# A nanobody against a DUF6894 protein

A lone tryptophan stands out in the binding site of the DUF6894 domain-containing protein from Bradyrhizobium. It sits on a strand, in a surface that mixes aliphatic side chains with acidic residues on loops and a helix. Nothing here comes from experiment: every structure and every effect on binding is a prediction.

Target: MARYFFHVSDGTLVLDDVGVELPDVASAQTTAIQLTAEILKDGMSGPLWSELCWRVEVTDSPQVGGQRFFVVNFSITS

Starting nanobody: QLQLVESGGGLVQAGGSLRLSCTASGRTLGMGWFRQGPGKEREFVASIMRVPERTYYADSVKGRFTISRDNAKNTLYLQMNSLKSEDTAVYYCAKPKDYRALFYRESPEAYAVWGKGTRVTVSS

Predicted complex (target, then binder):
Amino acid sequence: MARYFFHVSDGTLVLDDVGVELPDVASAQTTAIQLTAEILKDGMSGPLWSELCWRVEVTDSPQVGGQRFFVVNFSITS
Amino acid sequence: QLQLVESGGGLVQAGGSLRLSCTASGRTLGMGWFRQGPGKEREFVASIMRVPERTYYADSVKGRFTISRDNAKNTLYLQMNSLKSEDTAVYYCAKPKDYRALFYRESPEAYAVWGKGTRVTVSS
Repeated sequence: MARYFFHVSDGTLVLDDVGVELPDVASAQTTAIQLTAEILKDGMSGPLWSELCWRVEVTDSPQVGGQRFFVVNFSITS
Repeated sequence: QLQLVESGGGLVQAGGSLRLSCTASGRTLGMGWFRQGPGKEREFVASIMRVPERTYYADSVKGRFTISRDNAKNTLYLQMNSLKSEDTAVYYCAKPKDYRALFYRESPEAYAVWGKGTRVTVSS
């Protein structure tokens, strides 16, 4: 069990100051993919289409400068 | 088309229980319950997020209130037990503006769509 923090950037960084307890990094990867899917589905009618690059950065810290476990990057290119 | 309809409010004696319901049209990342007492600002009560799956409670209701969701019916519930006179308020369900409510869940400004409210009165 470890606490994973899911920070989201759409050009402006939004810090996850709460995190979530998950058994391992694989679980955190699944969660990050699910979060990305929800953002994409929610953004189909709004700001997501005006943003060209997004990322979900998963770290061990509620603040900037933590150790990165992994990053999910996604973008829409015309 | 995005509409929120609360129900389940009423008059109840202190120590009693009520269950509030909120039916939402459309998909949402999560939902929250807020309340507004006489002459007060809206305050956070509880929220539930789909991803990550997490529930959050204001300290004043923790251990007494339970938030839950029936995804098949798009219905949000707030089970309120051990009610106190301080719980007297109009209760509102709310839909987040976007994913940012995962992080700013206690701020009414993070929510875009609000129900009309359901009144809960707790008599002593």

Numbering runs sequentially along each chain, without an antibody scheme, and residues belong to the nanobody unless assigned to the target.

At the start, R27 and L29 of the first binding loop, CDR1, meet the target helix around E38. In and around CDR2, R50 pairs with that same glutamate, R54 pairs with target D16, and Y56 rests on target V18. CDR3 brings Y99, R100, F103 and Y104 to a patch that includes target V8, D10, V14 and the tryptophan, W54. Each step is compared with the current lead, initially this starting design.

## Step 1: F103N

F103N is predicted to boost binding. The phenylalanine lies across target V8, V14, L15 and D16, whereas asparagine keeps only V14 and adds a hydrogen bond to the backbone of target L13. Elsewhere, Y99 takes over from Y104 against target V14, and K95 pairs with target D42. The smaller residue may let CDR3 settle more favorably. This variant becomes the current lead.

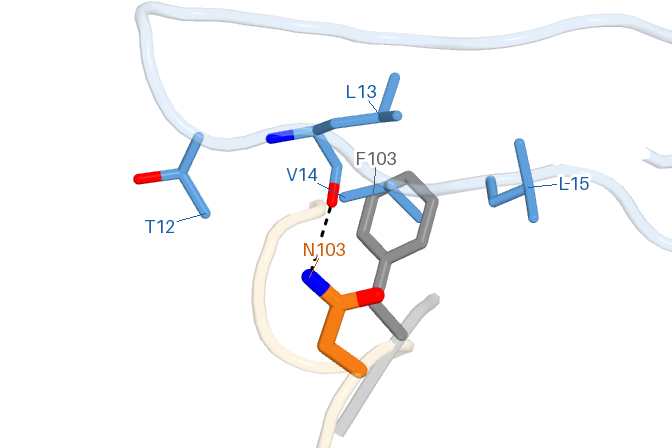
F103N beside target L13, V14 and L15, with the old side chain gray (overlaid on the new pose), the new one orange and target residues blue. Dashes in these pictures mark polar contacts in a single prediction; the text goes by what most predictions agree on, which may be fewer bonds.

## Step 2: Y99Q

With Y99Q, the nanobody is predicted to bind more weakly. Tyrosine lies against target V8, V14 and I39, while glutamine only grazes target D42, and the binder shifts position. A flexible amide is probably a poor match for this nonpolar patch. The current lead stands.

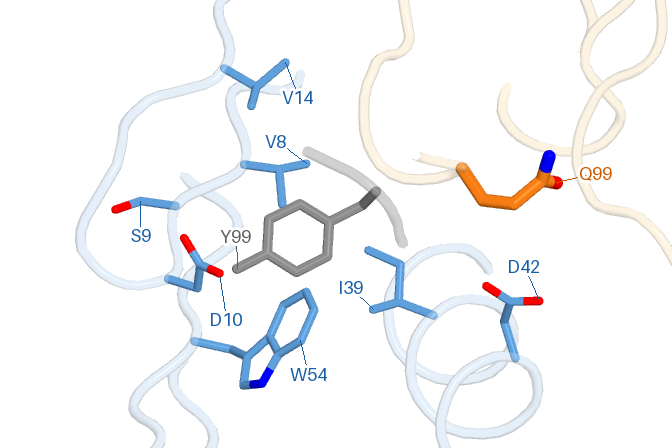
Y99Q among target V8, V14, I39, D42 and W54.

## Step 3: D98A/Y99K

D98A/Y99K is predicted to be harmful and is not kept. Position 98 makes only marginal contact with either side chain. K99 trades the tyrosine's hydrophobic contacts for a salt bridge to target D10, while R100 loses its own bridge to that aspartate. Packing thus appears to be surrendered for a relocated ion pair, although the two replacements cannot be judged separately.

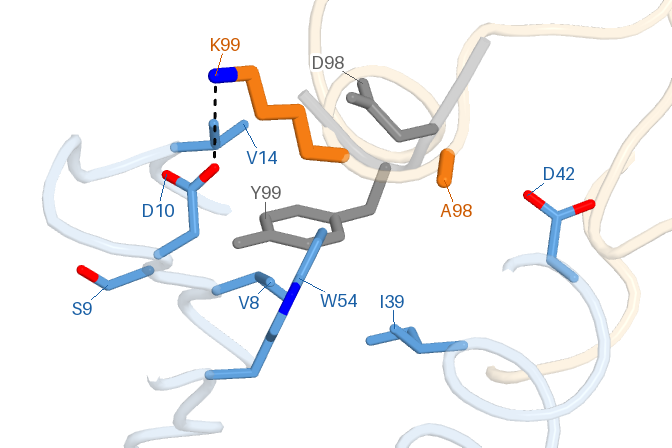
D98A/Y99K with target V8, D10, V14, I39, D42 and W54.

## Step 4: R54K

R54K leaves predicted binding essentially unchanged. Lysine preserves the salt bridge to target D16 but gives up contact with target V18 and G19, including a hydrogen bond to the G19 backbone. Those extra contacts seem to give arginine little advantage over lysine. The current lead retains R54.

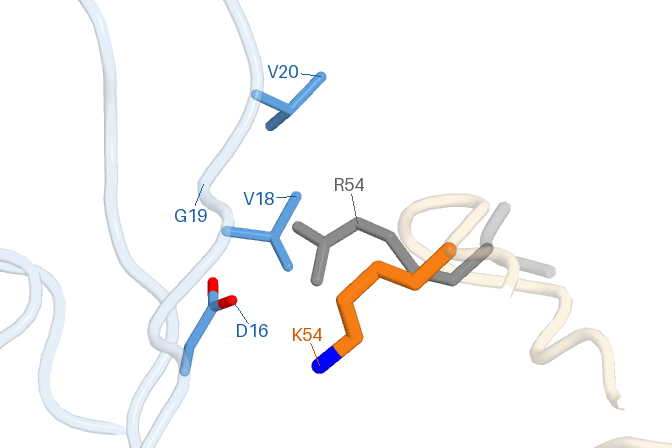
R54K beside target D16, V18, G19 and V20.

## Step 5: P96H

P96H is predicted to be harmless, though it brings no gain and is not adopted. Neither side chain makes lasting contact with the target from this position early in CDR3, which may explain the indifference. P52 gains contact with target L35 to no evident effect.

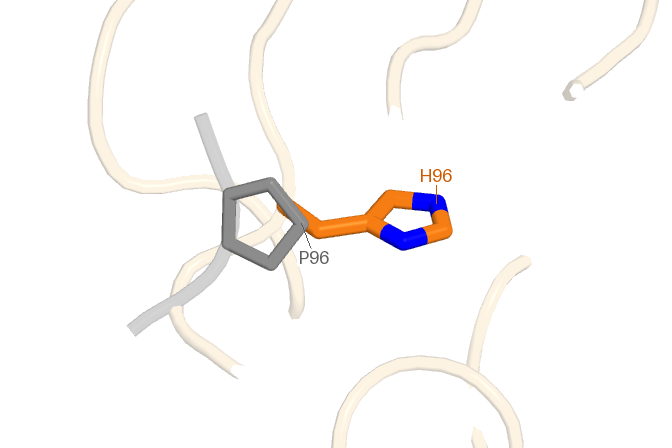
P96H, with no target residue near enough to be drawn.

## Step 6: G30A

The G30A variant is predicted to bind more tightly and becomes the current lead. Glycine has no stable partner, alanine only brushes target D42, and L102 loses contact with target V14, so the contacts do not explain the gain. One possibility is that alanine, with its more restricted backbone, steadies CDR1.

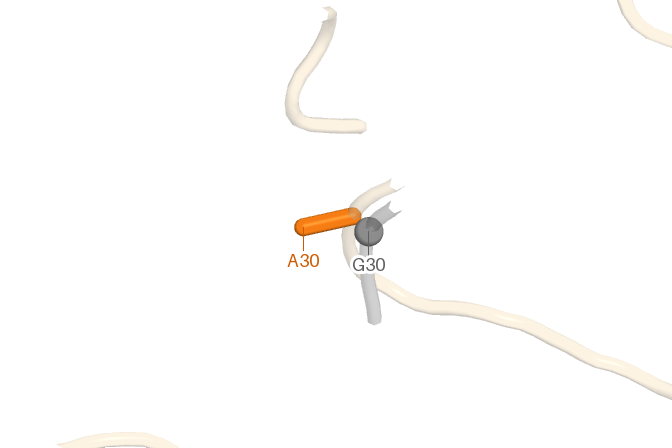
G30A, with no target residue within drawing range.

## Step 7: Y99H

Y99H is predicted to diminish binding. Histidine retains contact with target V8 and V14 and the main-chain hydrogen bond to target M44. It even adds contacts with target D10 and W54 and a hydrogen bond to the backbone of target T12. However, packing against target I39 and M44 disappears, and the additions apparently cannot compensate. Tyrosine stays.

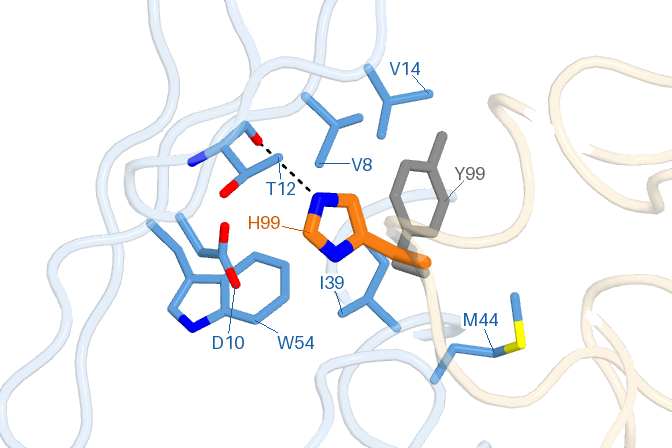
Y99H among target V8, D10, T12, V14, I39, M44 and W54.

## Step 8: R54Y/N103I

R54Y/N103I is predicted to be advantageous, and both replacements enter the current lead. Y54 exchanges the salt bridge with target D16 for a hydrogen bond and packing, while preserving the contacts with target V18 and G19. Nearby, Y56 comes to rest on target V18. I103 loses the hydrogen bond to target L13 but stays against target V14, a natural partner for an aliphatic group. This step alone cannot apportion the credit.

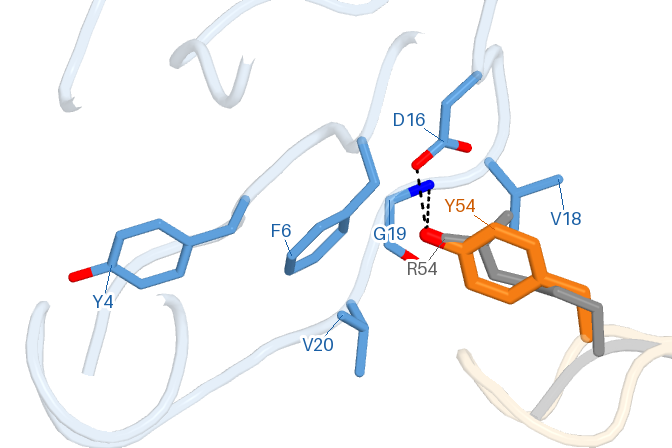
R54Y with target Y4, F6, D16, V18, G19 and V20.

## Step 9: R27K/Y56L

With R27K/Y56L, predicted binding is sharply reduced, and neither replacement is kept. R27 forms a salt bridge with target E38, despite the like charge of target K41 nearby, and Y56 covers target V18. Neither new residue holds on to the target. The binder also shifts, and Y54 loses its hydrogen bond to target G19. Either replacement, or both, could be responsible.

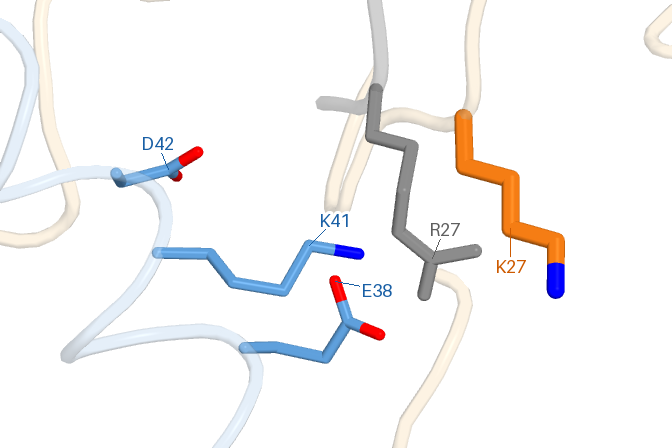
R27K near target E38, K41 and D42.

## Step 10: P96L

P96L is predicted to be tolerated, with no clear change. In the current lead, proline touches target M44. Leucine has no persistent contact, while L102 gains one with target V14. The proline contact therefore seems dispensable or easily offset. P96 remains.

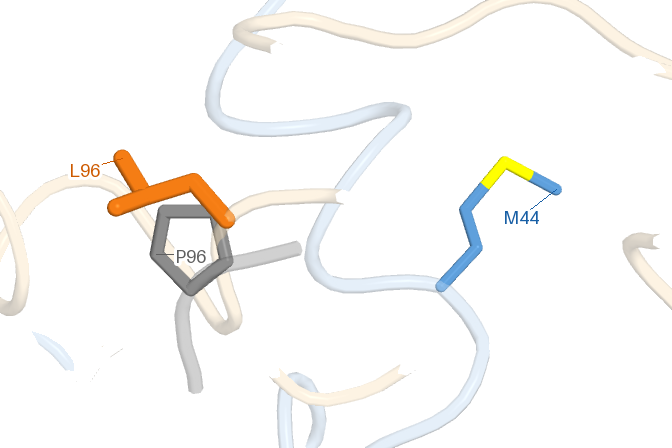
P96L beside target M44.

## Step 11: Y99M

Y99M is predicted to be severely damaging. Methionine still meets target V8, I39, M44 and W54, but loses target V14 and L35 and the main-chain hydrogen bond to M44. R100 also parts from target T12. Hydrophobicity alone appears insufficient, perhaps because a narrow chain cannot fill the space as a broad ring does. The current lead is unaltered.

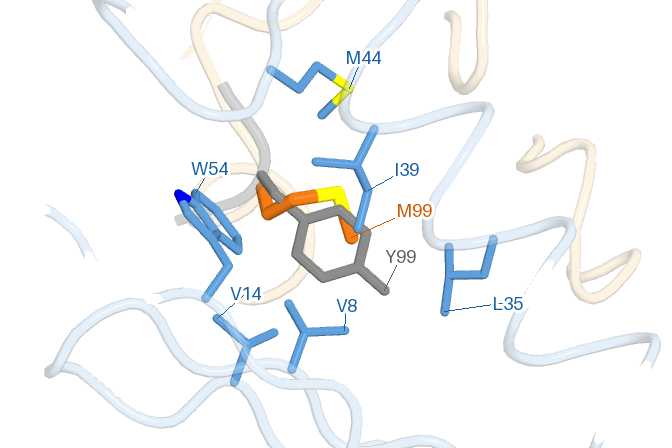
Y99M among target V8, V14, L35, I39, M44 and W54.

## Step 12: Y54R/D98K

The Y54R/D98K variant is predicted to bind more weakly and is set aside. Arginine restores the salt bridge to target D16 at the expense of the ring's packing there. K98 lies against target M44, where aspartate only skims the target loop from M44 to G46. The lost ring is a plausible cause, but the paired replacement leaves this uncertain.

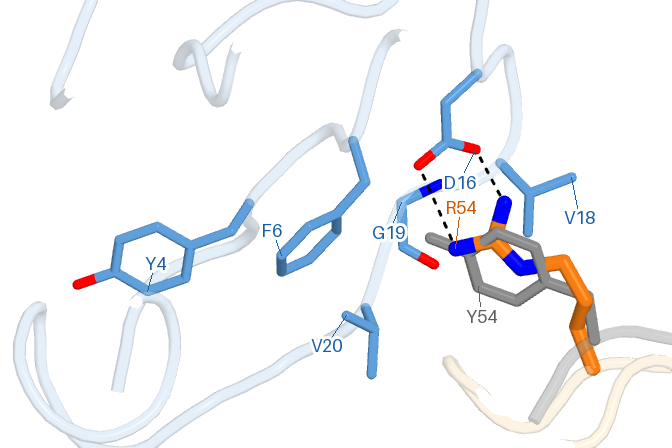
Y54R near target D16, V18, G19 and V20.

## Step 13: I103V

I103V is predicted to be neutral. Both branched side chains rest on target V14, suggesting that the extra carbon of isoleucine contributes little. The current lead keeps I103.

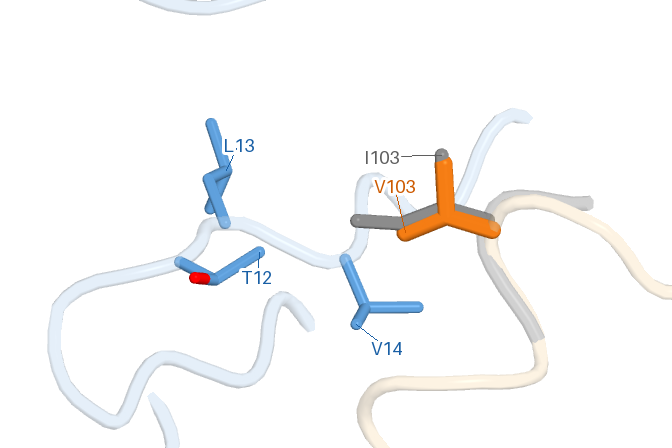
I103V beside target T12, L13 and V14.

## Step 14: M49R/Y54R

M49R/Y54R is predicted to diminish binding greatly and is not carried forward. In the current lead, M49 lightly touches target L35 and Y54 engages target D16, V18 and G19. The variant cannot be placed reliably on the target, so its contacts offer no explanation. A charge near a leucine could be costly, but that is conjecture.

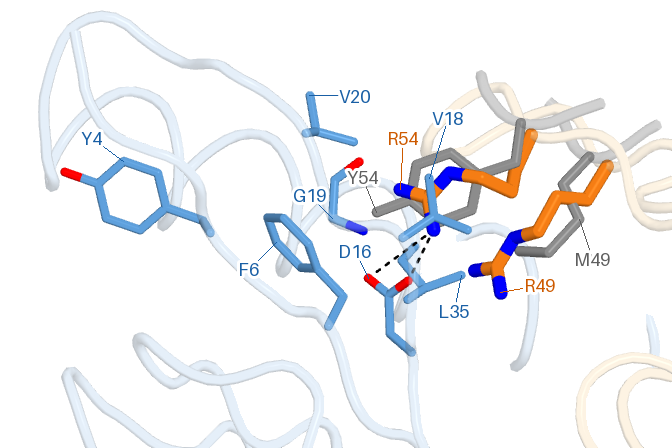
M49R/Y54R with target D16, V18, G19 and L35.

## Step 15: Y54R

Y54R alone is predicted to be very harmful, so tyrosine stays. Arginine keeps the contacts with target V18 and G19 and forms a salt bridge to target D16, but no longer packs against that aspartate. Y56 also loses target V18. The ring seems to offer more than a complementary charge, possibly by supporting Y56.

This single reversal supports a real contribution from Y54 in step 8. The milder loss in step 12 suggests that D98K partly compensates when arginine is present.

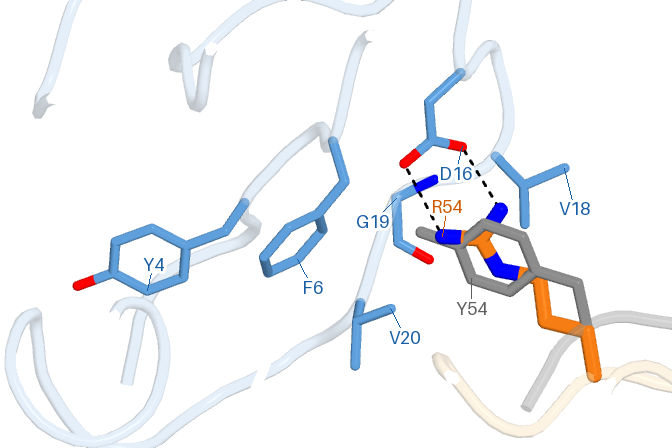
Y54R with target Y4, F6, D16, V18 and G19.

## Step 16: R50K/Y99M

With R50K/Y99M, predicted binding is reduced, and the current lead stands. K50 reproduces the arginine's salt bridge and packing with target E38. M99 again misses target V14 and L35, but this time keeps the main-chain hydrogen bond to target M44. That may be why the loss is smaller than in step 11, although R50K is not assessed on its own.

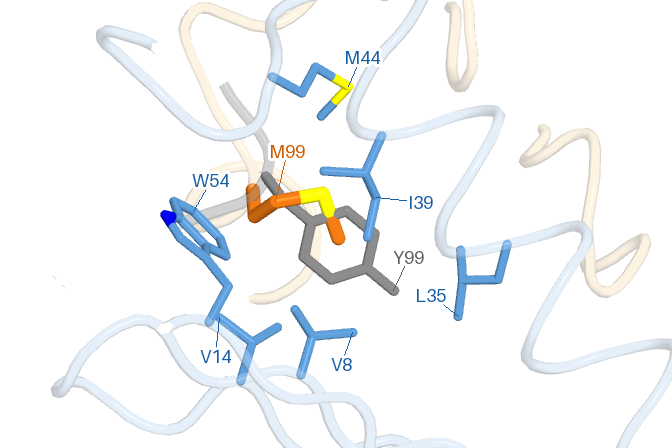
Y99M beside target V8, V14, L35, I39, M44 and W54.

## Step 17: Y56L

The Y56L variant is predicted to bind far more weakly and is dropped. Leucine fails to maintain the tyrosine's contact with target V18, probably for lack of reach or a flat face. In CDR3, Y99 gains a hydrogen bond to target D10 but loses target W54, and R100 leaves target T12. Y56L could thus account for the loss in step 9, leaving the effect of R27K unresolved.

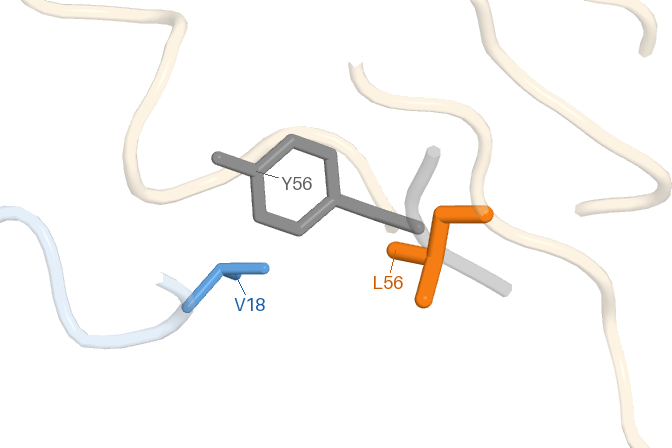
Y56L beside target V18.

## Step 18: K95H

K95H is predicted to be strongly damaging. From the base of CDR3, lysine donates a hydrogen bond to the backbone of target D42. Histidine, shorter and mostly uncharged, scarcely reaches that residue. Y99 and R100 again lose target W54 and T12, respectively, which suggests that the lysine helps position the loop. K95 is retained.

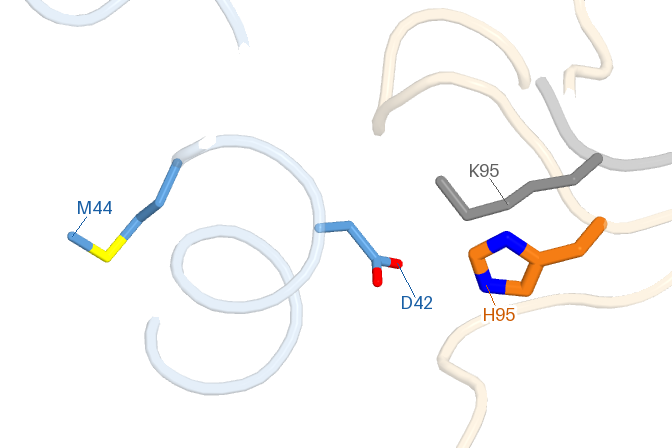
K95H near target D42 and M44.

## Step 19: L102I

With L102I, predicted binding is greatly reduced. Leucine lies against target M44, whereas its isomer meets target V14 instead. Once more, Y99 parts from target W54 and R100 from target T12. Branching closer to the backbone may alter how CDR3 sits, even with size and hydrophobicity conserved. Leucine stays.

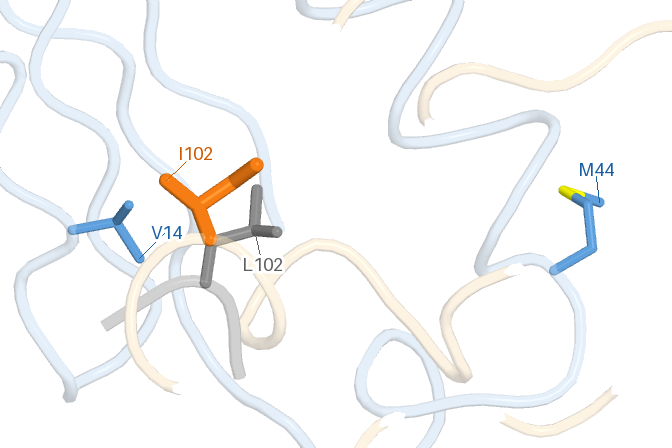
L102I with target V14 and M44.

## What the target asks of a binder

The best design overall is the one from step 8, which differs from the start by G30A/R54Y/F103I. It is predicted to bind much more tightly than the starting nanobody, and its interface is modelled with moderate confidence.

Final nanobody: QLQLVESGGGLVQAGGSLRLSCTASGRTLAMGWFRQGPGKEREFVASIMRVPEYTYYADSVKGRFTISRDNAKNTLYLQMNSLKSEDTAVYYCAKPKDYRALIYRESPEAYAVWGKGTRVTVSS

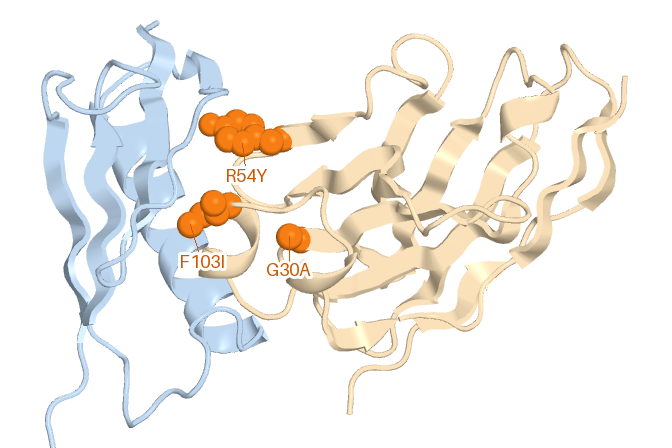
The final complex, with the target pale blue, the nanobody pale orange and side chains that differ from the start as orange spheres.

The predictions favor an interface built on three tyrosines. Y99 spans the hydrophobic patch of target V8, V14, L35, I39, M44 and W54, and variants with glutamine, lysine, histidine or methionine there all fare worse. Y54 combines packing and hydrogen bonds along target D16, V18 and G19, while Y56 also covers V18.

Around these rings, the models favor a long hydrogen-bond donor, K95, at the backbone of target D42, leucine at 102 against target M44, and alanine over glycine at 30. R27 and R50 pair with target E38, and R100 with target D10, although their individual worth is not established. Position 96 is permissive, and position 103 accepts isoleucine or valine against target V14.

The predictions discourage trading a well-seated ring for a salt bridge, even on this acidic surface, or for an aliphatic side chain. They also caution against assuming that a conservative replacement is safe: I103V makes little difference, whereas L102I, one residue away, is predicted to weaken binding greatly.